The target is a bacterial STAS domain-containing protein.

Target sequence: MPEFSVTTEIRDQPRVVIVRTVGYIDDHAGEKIKKVVQALMEKGEKNFLFSFGGSPVINSTGIACLLEVCEEIGFSLQGKVAFCCLSKAIAEVFRMMGITSVYQIYDQEESALPGFSR

Starting nanobody, numbered sequentially along the chain: EVQLVESGGGLVQAGGFLRLSCELRGSTAGIYYRAWFRQAPGKEREFVAGMLSSGTRLEFVKGRFTISRDNAKSTVYLQMSSLKPEDTAIYFCARIDLSGDGDFLKLPAYWGRGTQVTVSS

Predicted starting complex, target first:
Amino acid sequence: MPEFSVTTEIRDQPRVVIVRTVGYIDDHAGEKIKKVVQALMEKGEKNFLFSFGGSPVINSTGIACLLEVCEEIGFSLQGKVAFCCLSKAIAEVFRMMGITSVYQIYDQEESALPGFSR
Amino acid sequence: EVQLVESGGGLVQAGGFLRLSCELRGSTAGIYYRAWFRQAPGKEREFVAGMLSSGTRLEFVKGRFTISRDNAKSTVYLQMSSLKPEDTAIYFCARIDLSGDGDFLKLPAYWGRGTQVTVSS
């Protein structure tokens, strides 16, 4: 079984970090995401797109970690958070918790990028 | 076993303030998420604000509604300011336990009975 991995790509115009995950998002995965995001925030990045196309499932502790990092992004520098490529399972959990009421959700990475210009 | 008791609703003039309370009775162990939802007549229930047991917040009605807590009283609050007639609704407190081992959250395990907020013009 492949282990959980997270990769990042920085895009310009607009400036945004795309955070791509592969594998099950549990508490260990959530901590990896948090560390990666925090390091980029320390370097001045403010805008984050979480691309979960490689992650069909997330558990409750993974969600808790994710919400913590999302609050940090929004609080610290008026940064923006959006999500894309959500599985149906993740989208339903996000809807239940109100995450979809607070953050924009897109089908694909390309459709999300213009949202960070506005 | 777990009960959520809302209070603090009532009738208020537009521009006014209310603080809703949701007291948690029962276990406070683990990671959990508490949230306020509201439902106006003829509308679907909508998210208002939420807070993880760690204190992390999610707020939909930015600038006017703020979620906070008092851990000593096992209570989460919704501070409502600059109230408008469109804020008239039944406000429900809910809790989702996040310390379970499930891959998918079930619907909120616990709901309060709701407290009515009526904002007159």
């Amino acid at each position: 079984m492949p282990e959980f991995s997270v990769t990042t790509e920085i895009r310009d115009q607009p400036r945004v970090v795309i955070v791509r995950t592969v594998g099950y998002i549990d508490d260990h995965a959530g901590e990896k995401i948090k560390k990666v995001v925090q390091a980029l925030m320390e370097k001045g990045e403010k805008n984050f797109l979480f691309s979960f196309g490689g992650s069909p499932v997330i558990n409750s502790t993974g969600i808790a970690c994710l919400l913590e990092v999302c609050e940090e992004i929004g609080f610290s520098l008026q940064g923006k958070v959006a999500f894309c490529c959500l599985s149906k399972a993740i989208a339903e959990v996000f809807r239940m918790m109100g995450i979809t009421s607070v953050y924009q959700i897109y089908d694909q990475e390309e459709s999300a990028l213009p949202g960070f210009s506005r | 076993e777990v009960q959520l008791v809302e209070s603090g609703g009532g009738l208020v003039q537009a521009g006014g303030f209310l603080r809703l309370s949701c007291e948690l009775r029962g276990s406070t162990a683990g990671i959990y998420y508490r949230a306020w939802f509201r439902q106006a007549p003829g509308k679907e229930r909508e998210f208002v604000a939420g807070m993880l047991s760690s204190g992390t917040r999610l707020e939909f009605v930015k600038g006017r509604f703020t979620i906070s807590r008092d851990n000593a009283k096992s209570t989460v609050y919704l501070q409502m300011s600059s109230l408008k007639p469109e804020d008239t609704a039944i406000y429900f407190c809910a809790r989702i336990d996040l310390s379970g081992d499930g891959d998918f959250l079930k619907l909120p395990a616990y709901w309060g009975r709701g407290t009515q907020v009526t904002v007159s013009s």

All structures and binding changes described here come from computer predictions, and none has been measured in the lab.

The first variant makes the substitution Lys106Val in the nanobody's CDR3, and is expected to bind about as well as the starting design. Neither side chain keeps a steady contact with the target, which may be why trading a charge for a small hydrophobic group matters so little. The framework's Phe47 picks up a contact with target Val102, but the starting design remains the incumbent, the best design so far.

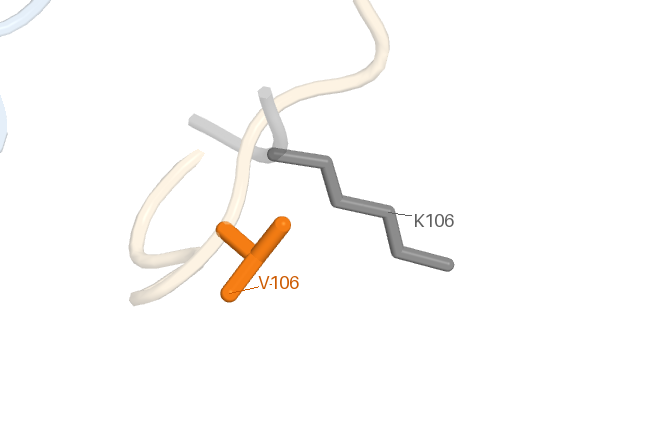
Lys106Val, with the old side chain in gray and the new one in orange; target residues, blue in these close-ups, are too distant to appear here. Each close-up shows one of several predicted models, with close polar atoms joined by dashes; the description keeps to bonds found in a majority of the models.

Arg57Thr, in CDR2, is expected to make a stronger binder. Arginine hydrogen-bonds to the target's helical Glu71 only through its backbone. Threonine keeps that bond and adds another from its side chain. An arginine near a glutamate may look ideal, but no salt bridge appears in the model, and a short hydroxyl-bearing side chain plausibly reaches the carboxylate more readily. This variant becomes the incumbent.

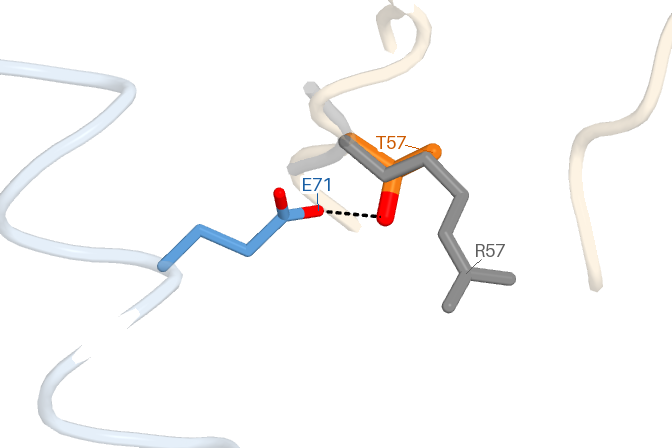
Arg57Thr beside target Glu71.

Next, Ile31Leu in CDR1 is paired with Leu58Ile in CDR2, and the expected result is a weaker binder. Position 31 goes from grazing target Ala64 to resting against it. Leu58, however, spans a hydrophobic patch formed by the target's Leu67, Ile99, Val102 and Tyr103, and isoleucine holds on to only Leu67 and Val102. Branching closer to the backbone may spoil the fit, though the two effects cannot be separated. Neither substitution is kept.

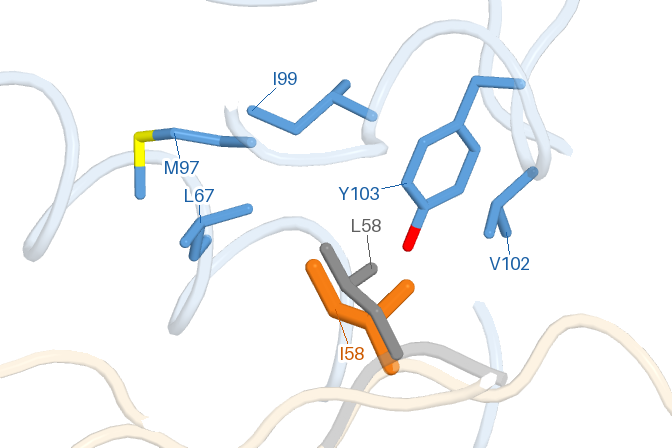
Leu58Ile with target Leu67, Met97, Ile99, Val102 and Tyr103.

With Leu58Met alone, the nanobody is expected to be a weaker binder than the incumbent. Methionine still touches target Leu67, Ile99 and Val102 but misses Tyr103. Over in CDR3, the backbones of Leu98 and Gly100 also lose their hydrogen bonds to target Ser60. Being hydrophobic is apparently not enough here, and leucine's forked tip probably fills the patch better than a flexible, unbranched chain. Leu58 stays.

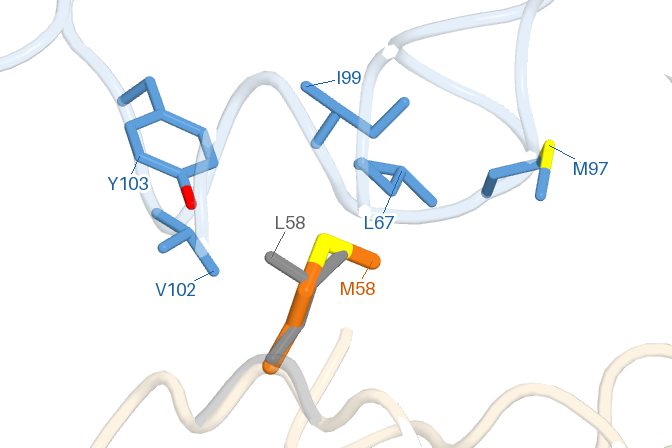
Leu58Met with target Leu67, Met97, Ile99, Val102 and Tyr103.

Two CDR3 substitutions, Leu98Val and Leu105His, together give what should be a weaker binder. Leu98 lies against target Ser60 and Met97, with a backbone hydrogen bond to the serine, while the shorter valine retains only the packing against Ser60. Leu105 brushes target Glu92 and Val93, and histidine brushes just Glu92. The nanobody also loses the contact from Leu52 to Leu67 and the backbone bonds from Thr57 to Glu71 and Gly100 to Ser60. Reduced hydrophobic coverage could explain this, but either substitution might be responsible, and both are dropped.

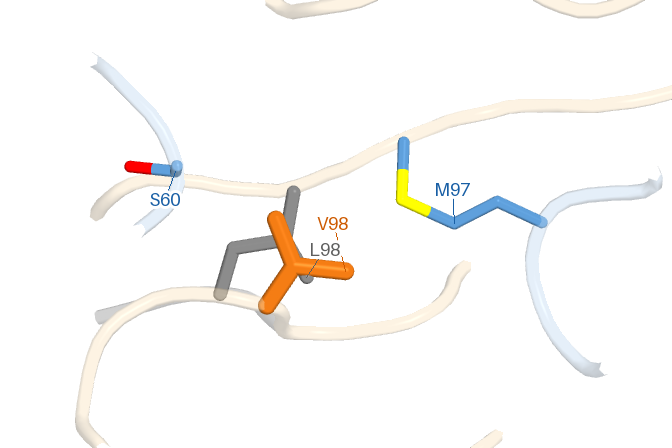
Leu98Val with target Ser60 and Met97, the old binder overlaid on the new pose.

The variant combining Gly30Ser in CDR1 with Ser99Ile in CDR3 is expected to be a stronger binder. Position 30 has no steady contact before or after, and position 99 gives up a faint one with target Ser60. The changes show up nearby: the nanobody's Ile31 now meets Ser60, Leu98 reaches Ile63, and the Gly102 backbone hydrogen-bonds to Tyr24. Meanwhile, its Leu98 and Gly100 lose their backbone bonds to Ser60, and Phe104 leaves Val93. This mixed exchange does not clearly explain the gain, which may reflect altered loop shapes. Both substitutions enter the incumbent, with neither singled out for credit.

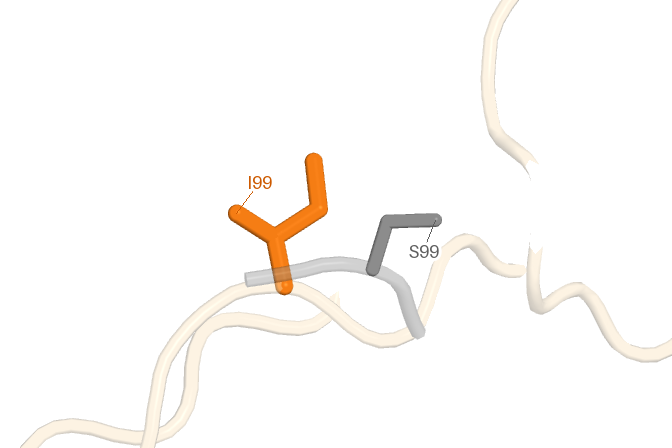
Ser99Ile, with the old binder overlaid on the new pose and no target residue near enough to show.

Combining Leu52Pro in CDR2 with Asp101Val in CDR3 is expected to yield a much weaker binder. In the incumbent, Leu52 sits against Ala64 and Leu67 on a target helix, and Asp101 lightly touches target Tyr24 and Asn59. The variant cannot be placed reliably on the target, so its contacts are unknown. Proline restricts the backbone and removes an amide hydrogen, which could distort CDR2, but the valine may also contribute. The incumbent stands.

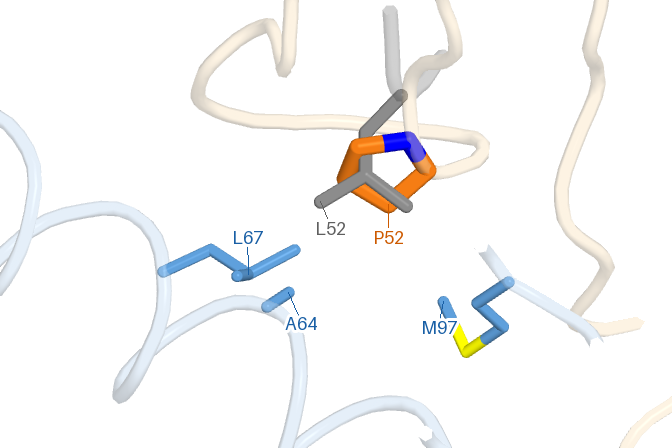
Leu52Pro with target Ala64, Leu67 and Met97.

A stronger binder is expected from Gly100Asp, in CDR3. Glycine only skims target Asn59 and Ser60, whereas aspartate nestles against Ser60 and hydrogen-bonds to both its backbone and its side chain. Ser60 lies at the start of a helix, where exposed backbone amides make good partners for a carboxylate. That pairing seems to outweigh the loss of the nanobody's contacts from Leu98 to Ile63 and Gly102 to Tyr24. Asp100 is carried forward.

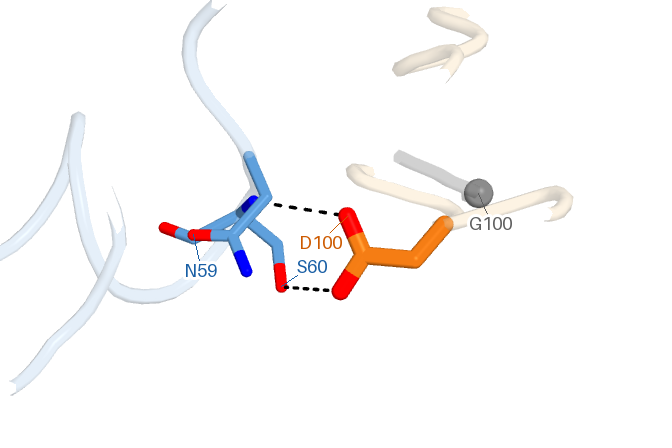
Gly100Asp beside target Asn59 and Ser60.

Tyr33Arg in CDR1 then comes with Asp100Glu, and the pair is expected to make a far weaker binder. Tyr33 lies against target Met97 and hydrogen-bonds to its backbone, while arginine keeps the packing without the bond. Glutamate, one carbon longer than aspartate, gives up the bonds to target Ser60 and rests on Asn59. The whole pose shifts, and CDR2's Thr56 and Thr57 let go of Glu71. Both original residues may depend on precise geometry, although their shares of the loss are unknown. Both are retained.

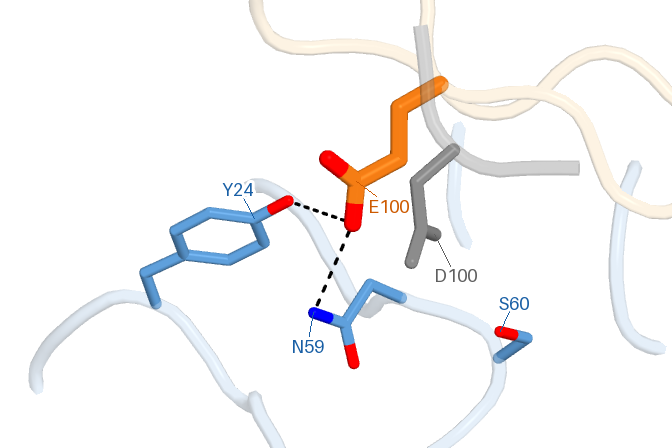
Asp100Glu with target Tyr24, Asn59 and Ser60.

Leu105Lys on its own is also expected to be a much weaker binder. In the current incumbent, Leu105 is tucked against target Asn59, Ser60 and Val93, but lysine finds no lasting contact, perhaps because its charge is better accommodated in water. The nanobody makes new contacts from Leu52 to Met97, Ile96 to Met96 and Phe104 to Ile58. It loses Leu52's contact with Leu67, Thr56's with Glu71 and the Thr57 backbone bond, so the disturbance extends into CDR2. The leucine is kept.

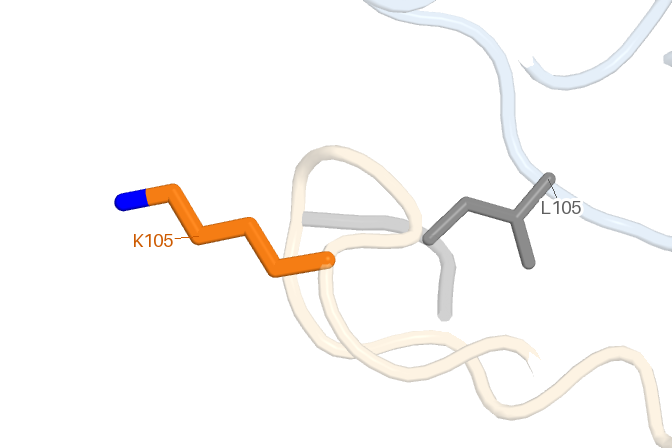
Leu105Lys, with the old binder overlaid on the new pose and no target residue within drawing range.

For Leu52His together with Leu98Asp, the expectation is a far weaker binder. Histidine keeps target Ala64 and gains packing and a hydrogen bond with Ser60, but leaves Leu67. Aspartate also bonds to Ser60, while abandoning Met97. The pose moves: the nanobody's Phe104 gains Val93, but Ile31 loses Ser60, and both Thr56's contact and Thr57's backbone bond with Glu71 disappear. The new hydrogen bonds apparently cannot make up for the lost packing and displaced pose, and the pair is discarded.

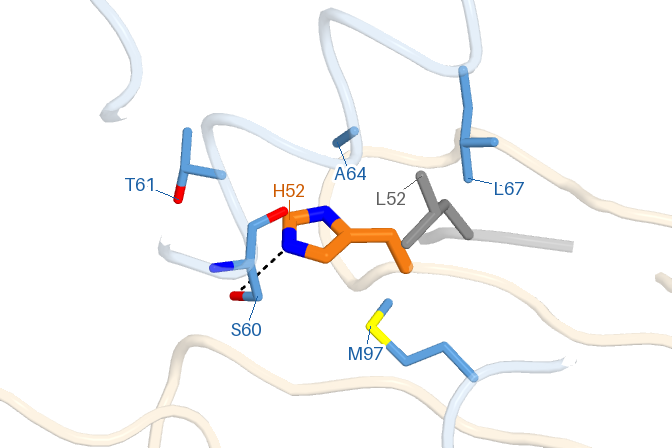
Leu52His with target Ser60, Thr61, Ala64, Leu67 and Met97.

Leu98Tyr, tested alone, is expected to be a weaker binder. Tyrosine touches the same target residues as leucine, Ser60 and Met97, so the contacts do not account for the decline. A large, flat ring may simply fit this space less comfortably. Leu98 remains.

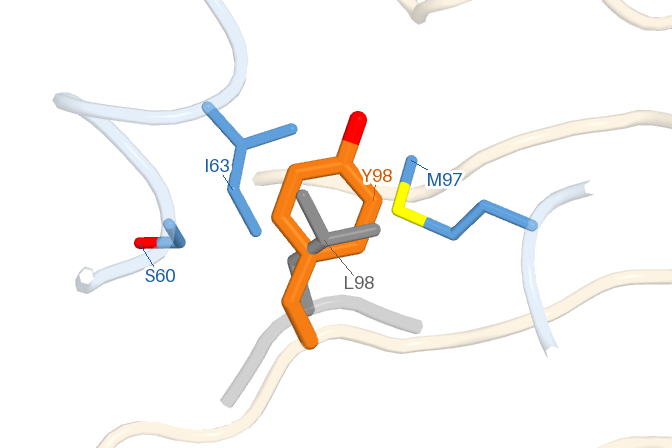
Leu98Tyr with target Ser60, Ile63 and Met97.

Predicted binding is essentially unchanged by Leu52Thr. The smaller threonine loses target Ala64 and only grazes Leu67, while the nanobody's Thr56 gains a contact with Glu68. Leucine's packing here therefore looks dispensable, a reason not to blame its loss alone for the proline and histidine variants. With no clear gain, the incumbent keeps Leu52.

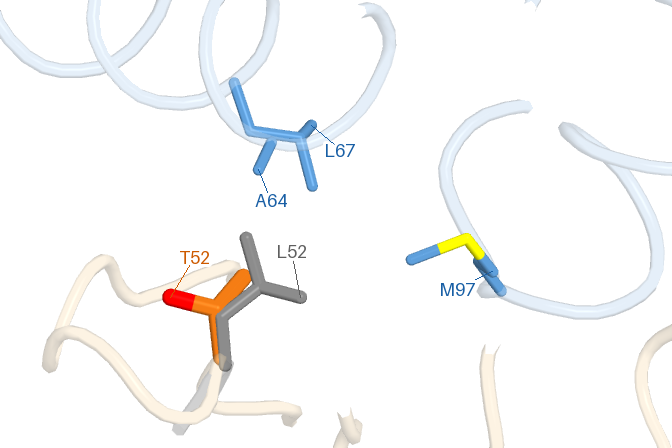
Leu52Thr with target Ala64, Leu67 and Met97.

The Thr57Tyr variant is expected to be neither a stronger nor a weaker binder. Tyrosine forfeits threonine's hydrogen bonds to target Glu71 and leans on target Phe75, and the neighboring Leu58 regains contact with Leu67. Aromatic packing seems able to stand in for the polar interaction, so the Glu71 bonds are not the only solution at this position. Thr57 stays in place.

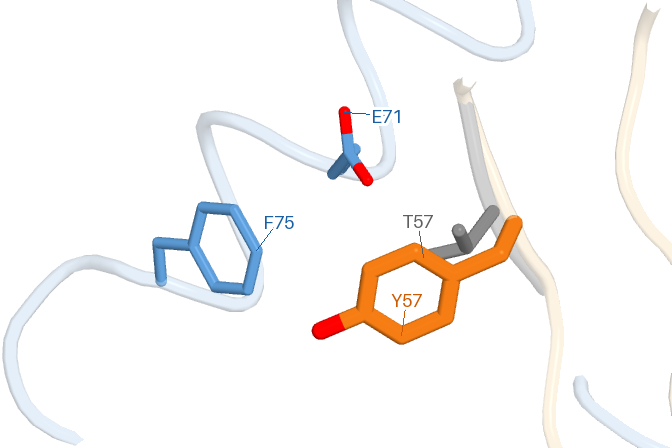
Thr57Tyr with target Glu71 and Phe75.

Gly55Ser and Leu58Phe, both in CDR2, add up to an expected weaker binder. Position 55 makes no steady contact with either residue. Phenylalanine touches target Leu67 and Tyr103 but loses Ile99 and Val102, and the nanobody's Leu52 comes off Leu67. As with isoleucine and methionine, part of the hydrophobic patch goes uncovered, although replacing a flexible glycine could also matter. Neither substitution is adopted.

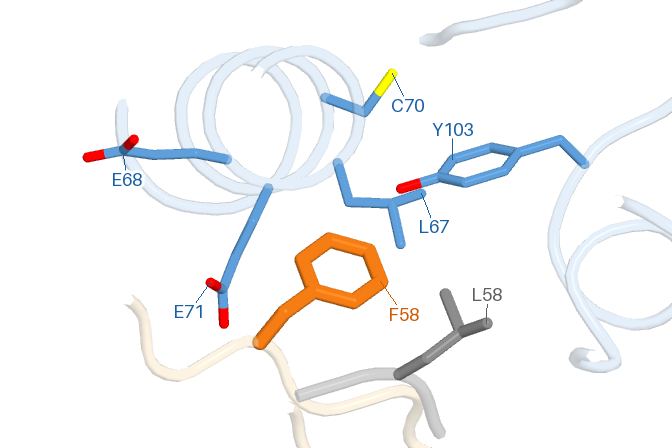
Leu58Phe with target Leu67, Glu68, Cys70, Glu71 and Tyr103, the old binder overlaid on the new pose.

With Tyr33Thr as the sole substitution, the nanobody is expected to be a much weaker binder. Tyrosine's packing against target Met97 and its bond to that residue's backbone give way to a complex with no dependable pose. Threonine also has a hydroxyl, but it probably lacks the reach and surface to do either job. Tyr33 is retained.

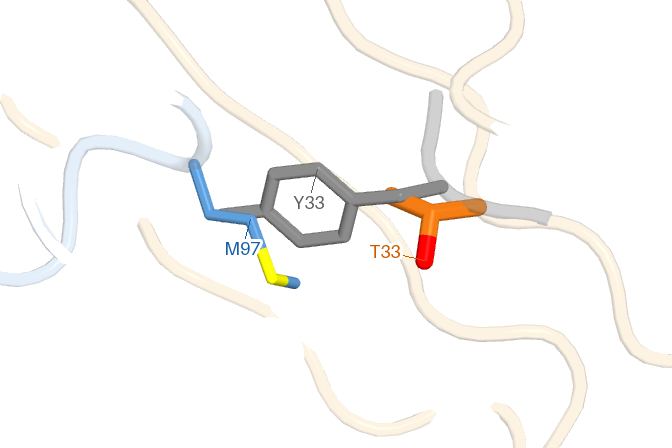
Tyr33Thr beside target Met97.

The best design overall carries Gly30Ser, Arg57Thr, Ser99Ile and Gly100Asp. It has a confidently modelled interface and is expected to be a much stronger binder than the starting nanobody.

Final sequence: EVQLVESGGGLVQAGGFLRLSCELRGSTASIYYRAWFRQAPGKEREFVAGMLSSGTTLEFVKGRFTISRDNAKSTVYLQMSSLKPEDTAIYFCARIDLIDDGDFLKLPAYWGRGTQVTVSS

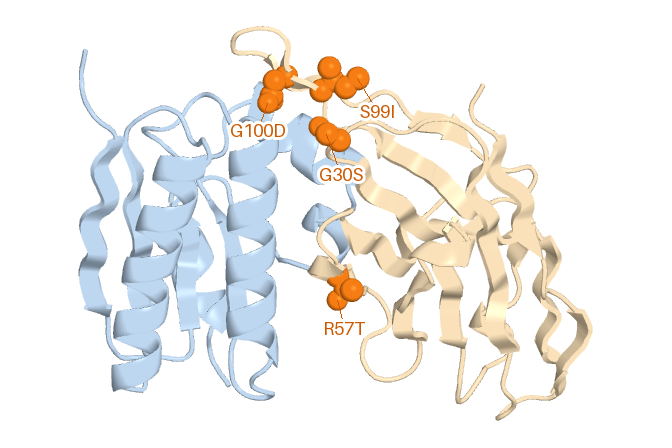
The final complex, with the target in pale blue, the nanobody in pale orange and the side chains that differ from the start as orange spheres.

Against this target, the predictions favor closely fitting hydrophobic side chains backed by well-placed hydrogen bonds. On the nanobody, that means tyrosine at 33 to cover target Met97 and bond to its backbone, and leucine at 58 to span Ile99, Val102 and Tyr103. Leucine is also favored at 98, against target Ser60 and Met97, and at 105, against Asn59, Ser60 and Val93. The framework's Phe47 and Phe60 and CDR3's Leu107 add packing along the target stretch from Val93 to Val102, though they were never varied.

The favored polar contacts come from aspartate at nanobody position 100, facing target Ser60, and threonine at 57, facing Glu71, though tyrosine at 57 does about as well by reaching Phe75. Position 52 accepts leucine or threonine, and 106 lysine or valine. Ser30 and Ile99 help as a pair without steady target contacts of their own. The predictions argue against shrinking Tyr33, reshaping Leu58, enlarging Leu98 to tyrosine or putting lysine at 105. Proline or histidine at 52, arginine at 33, valine or aspartate at 98 and glutamate at 100 also merit caution, although each was seen only alongside another substitution.